# Binder design notes: a minibinder for a DUF4286 family protein

The binder covers a mostly nonpolar surface on a DUF4286 family protein from Gammaproteobacteria, made of one helix and the loops beside it. The binder is a 93-residue minibinder with two long helices joined by a loop. Every structure and outcome below is computed, and none has been checked by experiment.

Target sequence: MKSGKKTQTAYLIAFTNPLPGKEDEYNQWYDKVHLKEVVAIDGFISGRRFKLAPHQMGGAEHQYRYMVMYEVESGKSKTIIEKLVATMPGMRIDPVVDLAESPNFLVESIGDRYLK

Starting binder sequence: NKIKKVKKIIAALKKNLKALFRYFIMNVYIILNSDLDDDDDDDDDDDEKKKKKKKKKKIIKKLVKLFKKWFKKVKKYIKESEKELKKLEEKAQ

The two are predicted to dock like this:
Amino acid sequence: MKSGKKTQTAYLIAFTNPLPGKEDEYNQWYDKVHLKEVVAIDGFISGRRFKLAPHQMGGAEHQYRYMVMYEVESGKSKTIIEKLVATMPGMRIDPVVDLAESPNFLVESIGDRYLK
Amino acid sequence: NKIKKVKKIIAALKKNLKALFRYFIMNVYIILNSDLDDDDDDDDDDDEKKKKKKKKKKIIKKLVKLFKKWFKKVKKYIKESEKELKKLEEKAQ
């Protein structure tokens, strides 16, 4: 019986950039306000921000400087997305994010974690 | 050169404005199709269905306000950048 998804993990991953000239405001808003407000939404477990490392495979010019990874409840992708959109109007949303190319992905684990 | 940099900023802001509209439409679509308005509810109480529809409408109204504010601010950034470009072009001539 695999009704329990306690061993399953899921994440909402988003790549973003600040608007031109708004990077300091974007980081302050994200760090001080936005991360906490998103994690407080039912179905979100934790969240962490990342900056792309200076070296990448392939050598291609990087389009994004920042990423956020939210751990979310597994198997509830539709509900997670709906709650995020429904909650957003009550959140503090500063207009400092470049939404033109802000891909986001909700991912579910498949199989067990392989340990070295 | 400074003129080339400002032109790139204006192009990026205009692209962002188009993205804001698409993002707004997608958010409205998500709310309209959300489980907040579950039509498969076996409850025959029409008042409960009216409450859910009213809740969705309230959320959509708030989304409209949010995105209008964003549109205004991005348009303001574009206008400011276009003024800067005009000044730089006049100095170059």
């Amino acid at each position: 019986m695999k009704s329990g998804k306690k061993t399953q993990t899921a994440y909402l991953i988003a790549f973003t950039n600040p608007l031109p000239g708004k990077e300091d405001e974007y980081n302050q808003w994200y760090d001080k306000v936005h991360l906490k407000e998103v994690v407080a939404i039912d179905g979100f477990i934790s969240g962490r921000r990342f900056k792309l490392a200076p070296h990448q495979m392939g050598g291609a010019e990087h389009q994004y400087r920042y990423m956020v990874m939210y751990e979310v409840e597994s198997g509830k992708s539709k509900t997670i997305i709906e709650k995020l959109v429904a909650t957003m109007p009550g959140m503090r949303i500063d207009p400092v994010v470049d939404l033109a190319e802000s891909p986001n992905f909700l991912v579910e684990s498949i199989g067990d974690r392989y340990l070295k | 050169n400074k003129i080339k940099k400002v032109k790139k900023i204006i192009a990026a802001l205009k692209k962002n404005l188009k993205a804001l509209f698409r993002y707004f439409i997608m958010n409205v679509y998500i709310i309209l199709n959300s489980d907040l308005d579950d039509d498969d509810d076996d409850d025959d109480d029409d008042d409960e269905k009216k409450k859910k529809k009213k809740k969705k409408k309230k959320i959509i109204k708030k989304l409209v306000k949010l995105f209008k504010k964003w549109f205004k601010k991005v348009k303001k950034y574009i206008k400011e950048s276009e003024k800067e470009l005009k000044k730089l072009e006049e100095k170059a001539q």

On the target, the covered surface has three parts: a loop from Leu19 to Lys22, a helical stretch from Lys78 to Pro89, and a loop from Ile93 to Glu101. In the starting model, binder helix 1 runs from the Pro20 loop past Leu99 and Ala100 to Val85 and Glu82. Binder helix 2 covers Ala86, Met88 and Pro89, then Ile93 and Pro95. Each step below changes one or two binder residues in the best design so far.

## Step 1: K62A

The K62A change is predicted to help binding, and it is carried forward. Position 62 is on binder helix 2, where Lys62 rests against the target's Pro89. Ala62 still touches that proline. A likely reason is that a small nonpolar side chain suits Pro89 better than a long charged one.

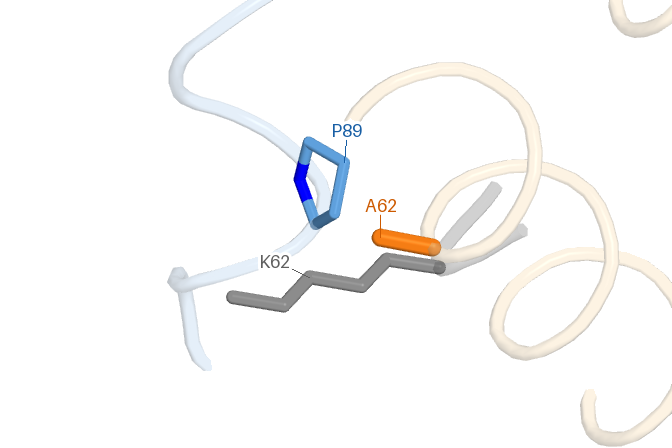
Close-up of K62A beside target residue Pro89, with the old side chain in gray, the new one in orange and the target in blue. The close-ups each come from a single predicted structure, whose polar contacts are dashed; some don't hold up in repeat predictions, and the text doesn't count them.

## Step 2: L36K/L63R

If L36K/L63R is introduced into the binder, binding to the target is predicted to weaken greatly, so the best design so far stays in place. Leu36, in the binder's loop, packs against the target's Glu82, and Leu63, on helix 2, packs against Pro89. With both changed, the model no longer settles on a reliable placement. Putting a charge against nonpolar Pro89 is a plausible cause, but the two mutations are not separated.

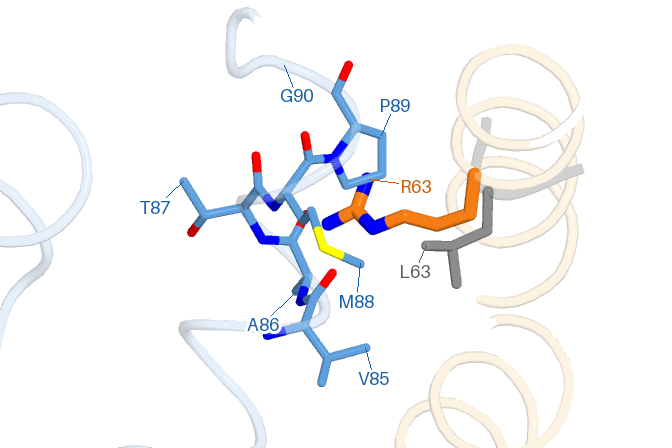
Close-up of L63R, laid onto the earlier design's pose, near target residues Val85, Met88 and Pro89.

## Step 3: A19R/I59K

Predicted outcome of A19R/I59K: strongly destabilizes the complex with the target. The pair is dropped. Ala19, on binder helix 1, sits against the target's Leu99 and Ala100, while Ile59, on helix 2, covers Ala86. Both replacements are long and positively charged, and the binder again has no dependable modelled position. Charge placed against nonpolar residues probably contributes, though either mutation could be the main culprit.

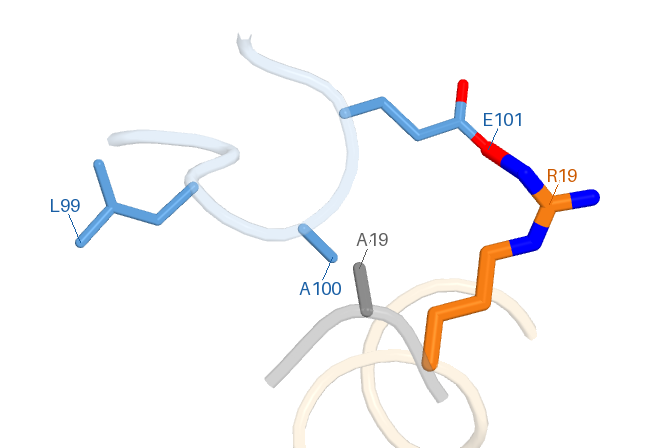
Close-up of A19R near target residues Leu99, Ala100 and Glu101.

## Step 4: K15L/L66D

With K15L/L66D installed, the design is expected to prove a far inferior binder, and it is not kept. On helix 1, Lys15 packs against the target's Ala100, a contact that Leu15 all but loses. On helix 2, Leu66 covers Met88 and Ile93, whereas Asp66 touches only Pro89. An acidic side chain is probably a poor stand-in for leucine on this nonpolar patch, but the step cannot say how much of the loss belongs to position 15.

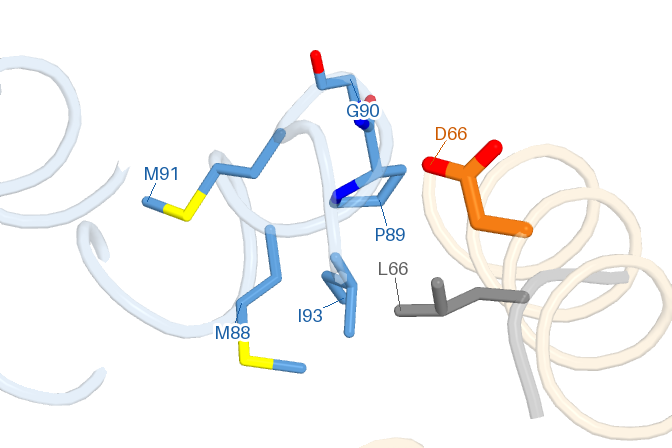
Close-up of L66D near target residues Met88, Pro89 and Ile93.

## Step 5: L36Q/W70Q

L36Q/W70Q is likely a wash, and the best design so far is unchanged. Leu36 gives up its packing on the target's Glu82, with Gln36 making no lasting contact. On helix 2, Trp70 packs on Ile93, Pro95 and Leu99; Gln70 replaces all that with a side-chain hydrogen bond to the backbone of Ile93. So much lost packing would normally be expected to cost affinity, and the contacts do not explain why the prediction stays level.

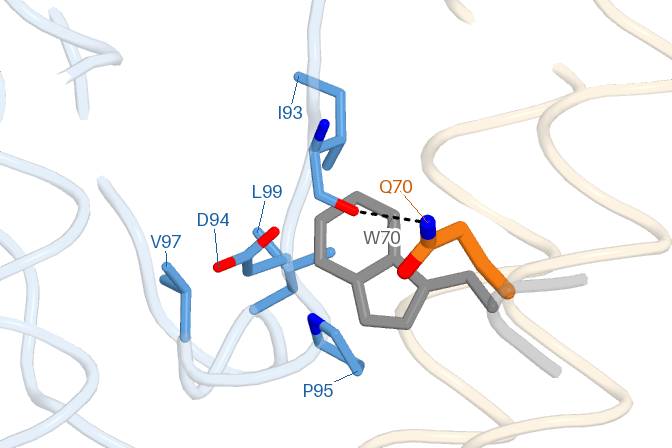
Close-up of W70Q near target residues Ile93, Asp94, Pro95, Val97 and Leu99.

## Step 6: A19I/Y77W

Against the best design so far, the A19I/Y77W variant is predicted to lose on affinity, and it is set aside. Ile19 keeps the contact with the target's Ala100 but gives up Leu99, and the neighboring binder residue Tyr23 also loses Leu99. At the far end of helix 2, Trp77 holds Leu19 and Lys22 as Tyr77 did, and adds Val96. The losses lie near position 19, so extra bulk there may be the problem, but the pair leaves this unproven.

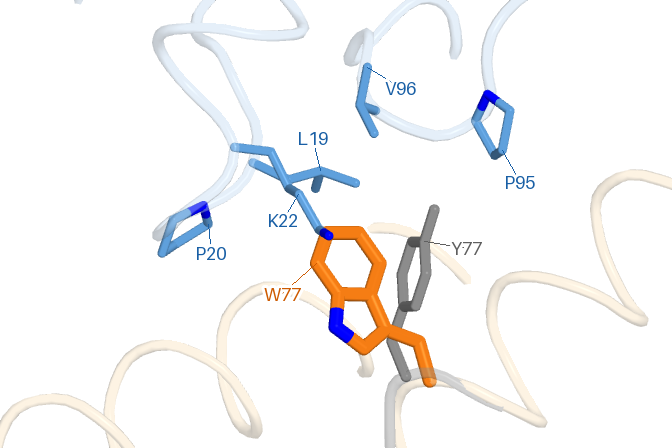
Close-up of Y77W near target residues Leu19, Pro20, Lys22, Pro95 and Val96.

## Step 7: N16K/A62L

The N16K/A62L change is predicted to hurt binding badly, and it is not carried forward. Asn16, on binder helix 1, packs on the target's Leu19, and its side chain hydrogen-bonds to the backbone of Leu99. Ala62 sits against Pro89. With both replaced, the model cannot place the binder with confidence. Lys16 is longer and charged, Leu62 is bulkier, and either could disturb the fit.

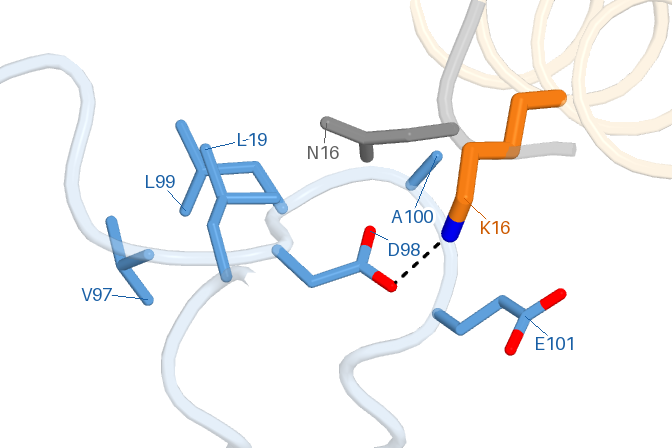
Close-up of N16K near target residues Leu19, Val97, Asp98, Leu99 and Ala100.

## Step 8: I30L

If I30L is introduced into the binder, binding to the target is predicted to weaken, so Ile30 stays. This helix 1 residue packs on Ile81, Glu82 and Val85 of the target's helix. Leu30 keeps the last two and loses Ile81. The two side chains match in size and polarity, so the difference probably lies in their shape, although one lost contact is thin evidence.

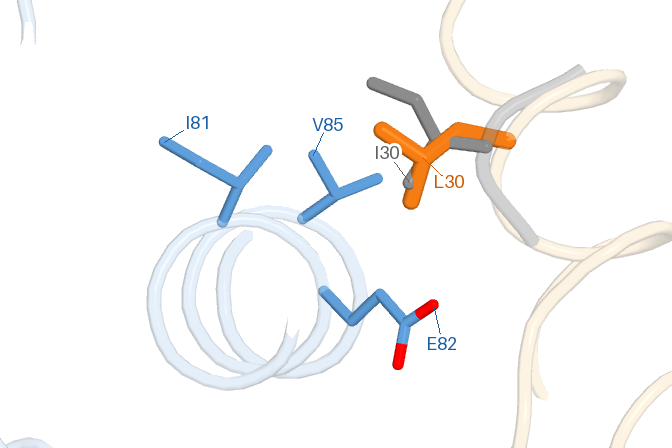
Close-up of I30L near target residues Ile81, Glu82 and Val85.

## Step 9: L63F

Predicted outcome of L63F: strongly destabilizes the complex with the target. Leu63 remains. Phe63 actually touches more of the target than leucine does, reaching Val85 and Met88 as well as Pro89. Elsewhere, binder residue Leu66 loses Met88, and the hydrogen bond from Asn16 moves from the backbone of Leu99 to that of Val97. Phenylalanine's bulk may unsettle these neighbors, but the contacts do not account for so large a drop.

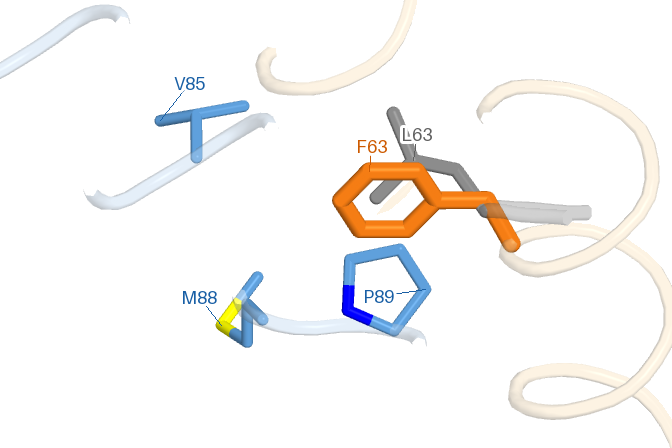
Close-up of L63F near target residues Val85, Met88 and Pro89.

## Step 10: K15L/S34N

With K15L/S34N installed, the design is expected to prove a far inferior binder, and neither mutation is kept. Leu15 again makes only slight contact with the target's Ala100. In the binder's loop, Ser34 packs on Glu82, and Asn34 mostly loses that touch. K15L also removes a positive charge from the neighborhood of the target's Glu101, which may matter, but here too it comes with a partner.

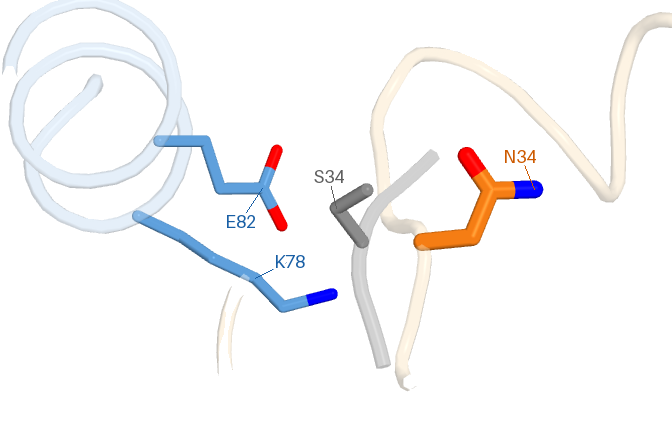
Close-up of S34N near target residues Lys78 and Glu82.

## Step 11: I9A/L63H

I9A/L63H is likely an improvement, and both mutations are carried forward. Ala9, near the start of helix 1, still packs on the target's Pro20 despite its smaller size. His63 covers Val85, Met88 and Pro89, and its side chain hydrogen-bonds to the backbone of Val85. Nearby, Tyr77 gains a side-chain hydrogen bond to the backbone of Pro95, and Leu13 takes over from Ala12 on Pro20. The new polar contact at position 63 is a reasonable explanation, though I9A is not ruled out as a contributor.

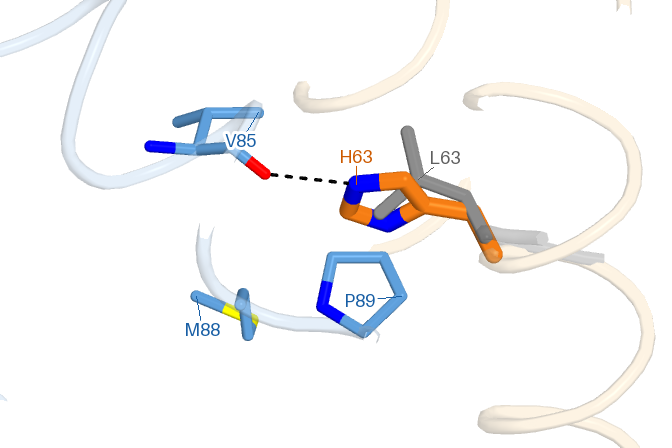
Close-up of L63H near target residues Val85, Met88 and Pro89.

## Step 12: K5T/Y23H

Against the best design so far, the K5T/Y23H variant is predicted to win on affinity, and it becomes the new reference. Position 5 has no lasting contact with the target before or after. His23, on helix 1, keeps Tyr23's packing on Leu99 and adds a side-chain hydrogen bond to that residue's backbone. This added bond is the likelier source of the gain, but the mutations are not tested apart.

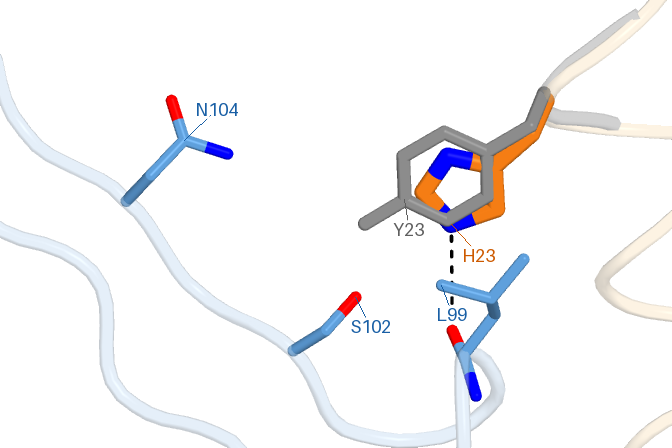
Close-up of Y23H near target residues Leu99, Ser102 and Asn104.

## Step 13: L66E

The L66E change is predicted to hurt binding, so Leu66 stays. By now leucine packs on the target's Ile93; Glu66 loses it and only grazes Pro89. Other contacts go too: Leu13 leaves Pro20, Asn16 leaves Leu19, and His23 loses its hydrogen bond to Leu99. The mutation stands alone, so the loss belongs to it, probably because a negative charge suits this nonpolar patch poorly.

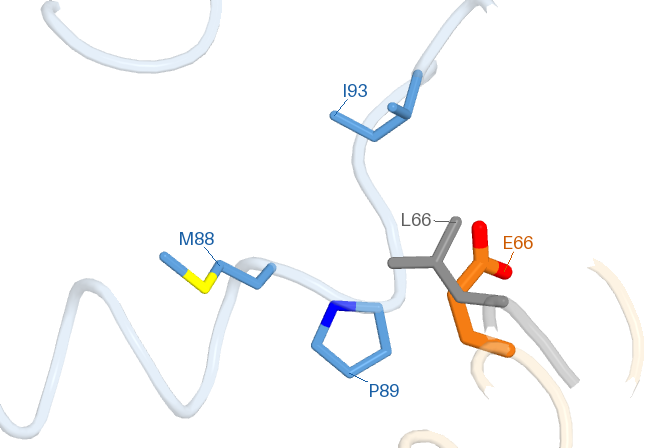
Close-up of L66E near target residues Met88, Pro89 and Ile93.

## Step 14: K15R

If K15R is introduced into the binder, binding to the target is predicted to stay about the same, and Lys15 is retained. Lysine makes only light contact with the target's Ala100 and Glu101, and arginine only with Ala100. Both carry a positive charge, which probably explains the small effect.

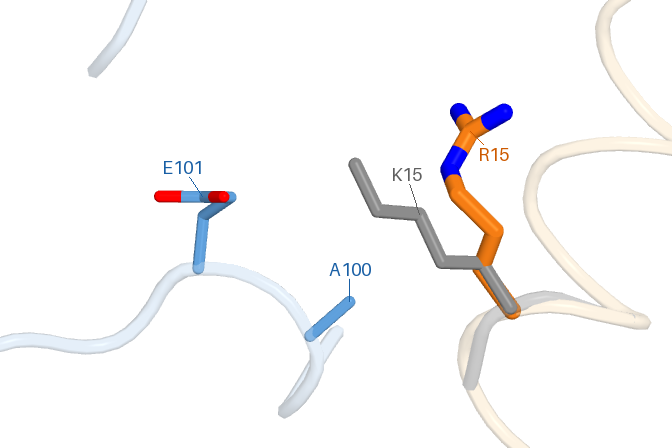
Close-up of K15R near target residues Ala100 and Glu101.

## Step 15: K69R

Predicted outcome of K69R: leaves the complex with the target essentially unchanged. The mutation is not adopted. Position 69 is on helix 2, and neither side chain keeps a contact with the target. Swapping one positive charge for another away from the interface would be expected to do little.

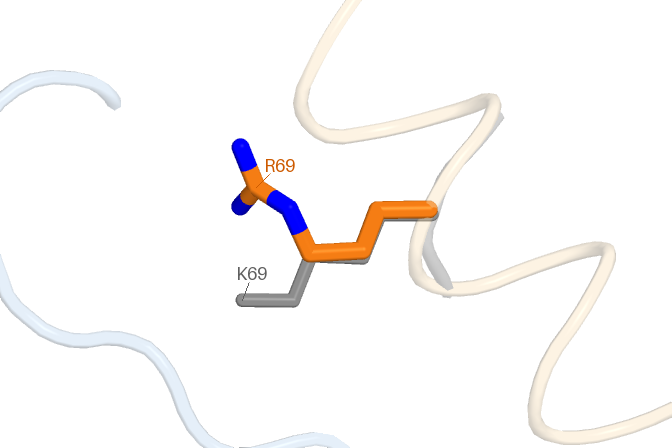
Close-up of K69R, with no target residue close enough to be drawn.

## Step 16: L66F/W70Q

With L66F/W70Q installed, the design is expected to prove an equivalent binder, and the best design so far stands. Phe66 packs on the target's Met88, Pro89 and Ile93, more than Leu66 covers. Gln70 barely meets Ile93, giving up Trp70's hydrogen bond to that residue's backbone and its broad packing from Ile93 to Leu99. The gain at 66 may offset the loss at 70, but the pair cannot confirm it.

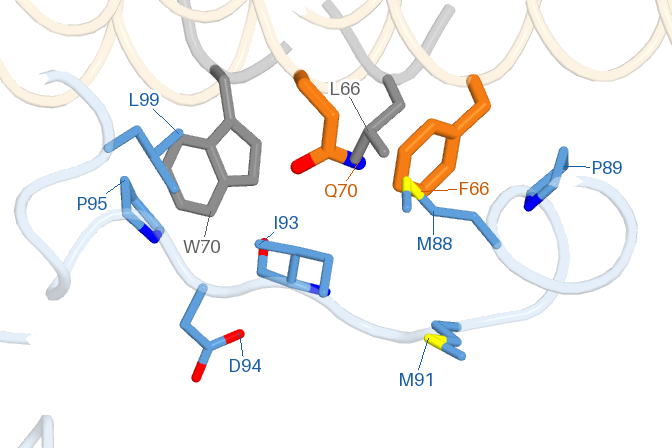
Close-up of L66F/W70Q near target residues Met88, Pro89, Ile93, Pro95 and Leu99.

## Step 17: R22Y/K73M

R22Y/K73M is likely a wash, and it is not carried forward. Arg22, on helix 1, only brushes the target's Leu99 and Ala100, and Tyr22 makes no lasting contact. On helix 2, Met73 packs on Pro95 just as Lys73 does. With little at stake at 22 and the main contact kept at 73, a level result is unsurprising.

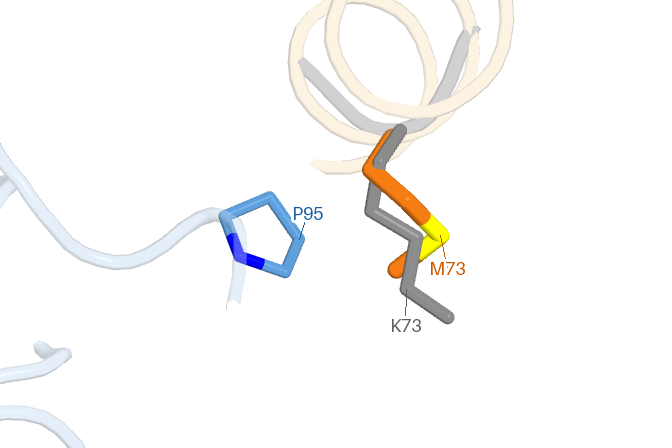
Close-up of K73M near target residue Pro95.

## The best design

The best design is the one reached at step 12. It carries K5T, I9A, Y23H, K62A and L63H, and is predicted to bind far better than the starting binder.

Final binder sequence: NKIKTVKKAIAALKKNLKALFRHFIMNVYIILNSDLDDDDDDDDDDDEKKKKKKKKKKIIKAHVKLFKKWFKKVKKYIKESEKELKKLEEKAQ

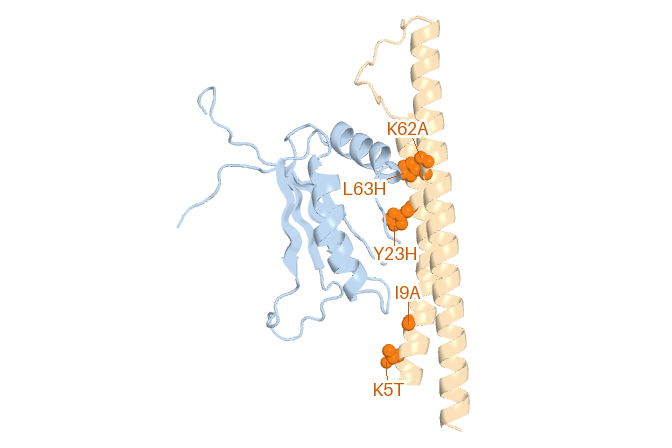
The whole final complex, with the target in pale blue, the binder in pale orange, and the side chains that differ from the start shown as orange spheres.

## What this target wants from a binder

The predictions favor nonpolar cover for the target's helix and neighboring loop, with polar side chains where they can reach exposed backbone. On helix 2, position 66 needs a nonpolar residue: glutamate alone is predicted to hurt, and aspartate fares badly in a pair. Position 63 appears to favor histidine, which packs and hydrogen-bonds near Val85; phenylalanine alone does much worse, and arginine fails in a pair. Alanine is the favored choice at 62, against Pro89.

On helix 1, isoleucine at 30 is preferred to leucine. Around Leu99, the predictions favor histidine at 23, asparagine at 16 and small alanine at 19, though the evidence for each comes from paired mutations. A positive charge at 15 looks worth keeping: arginine matches lysine, while leucine appears only in two poor pairs.

Trp70 makes many contacts, yet both pairs that replace it with glutamine come out level, so its importance remains open. Positions 69 and 73 tolerate the changes tried. Above all, the predictions advise against placing charge on the nonpolar patch around Met88, Pro89 and Ile93, and against judging a mutation by its number of contacts alone.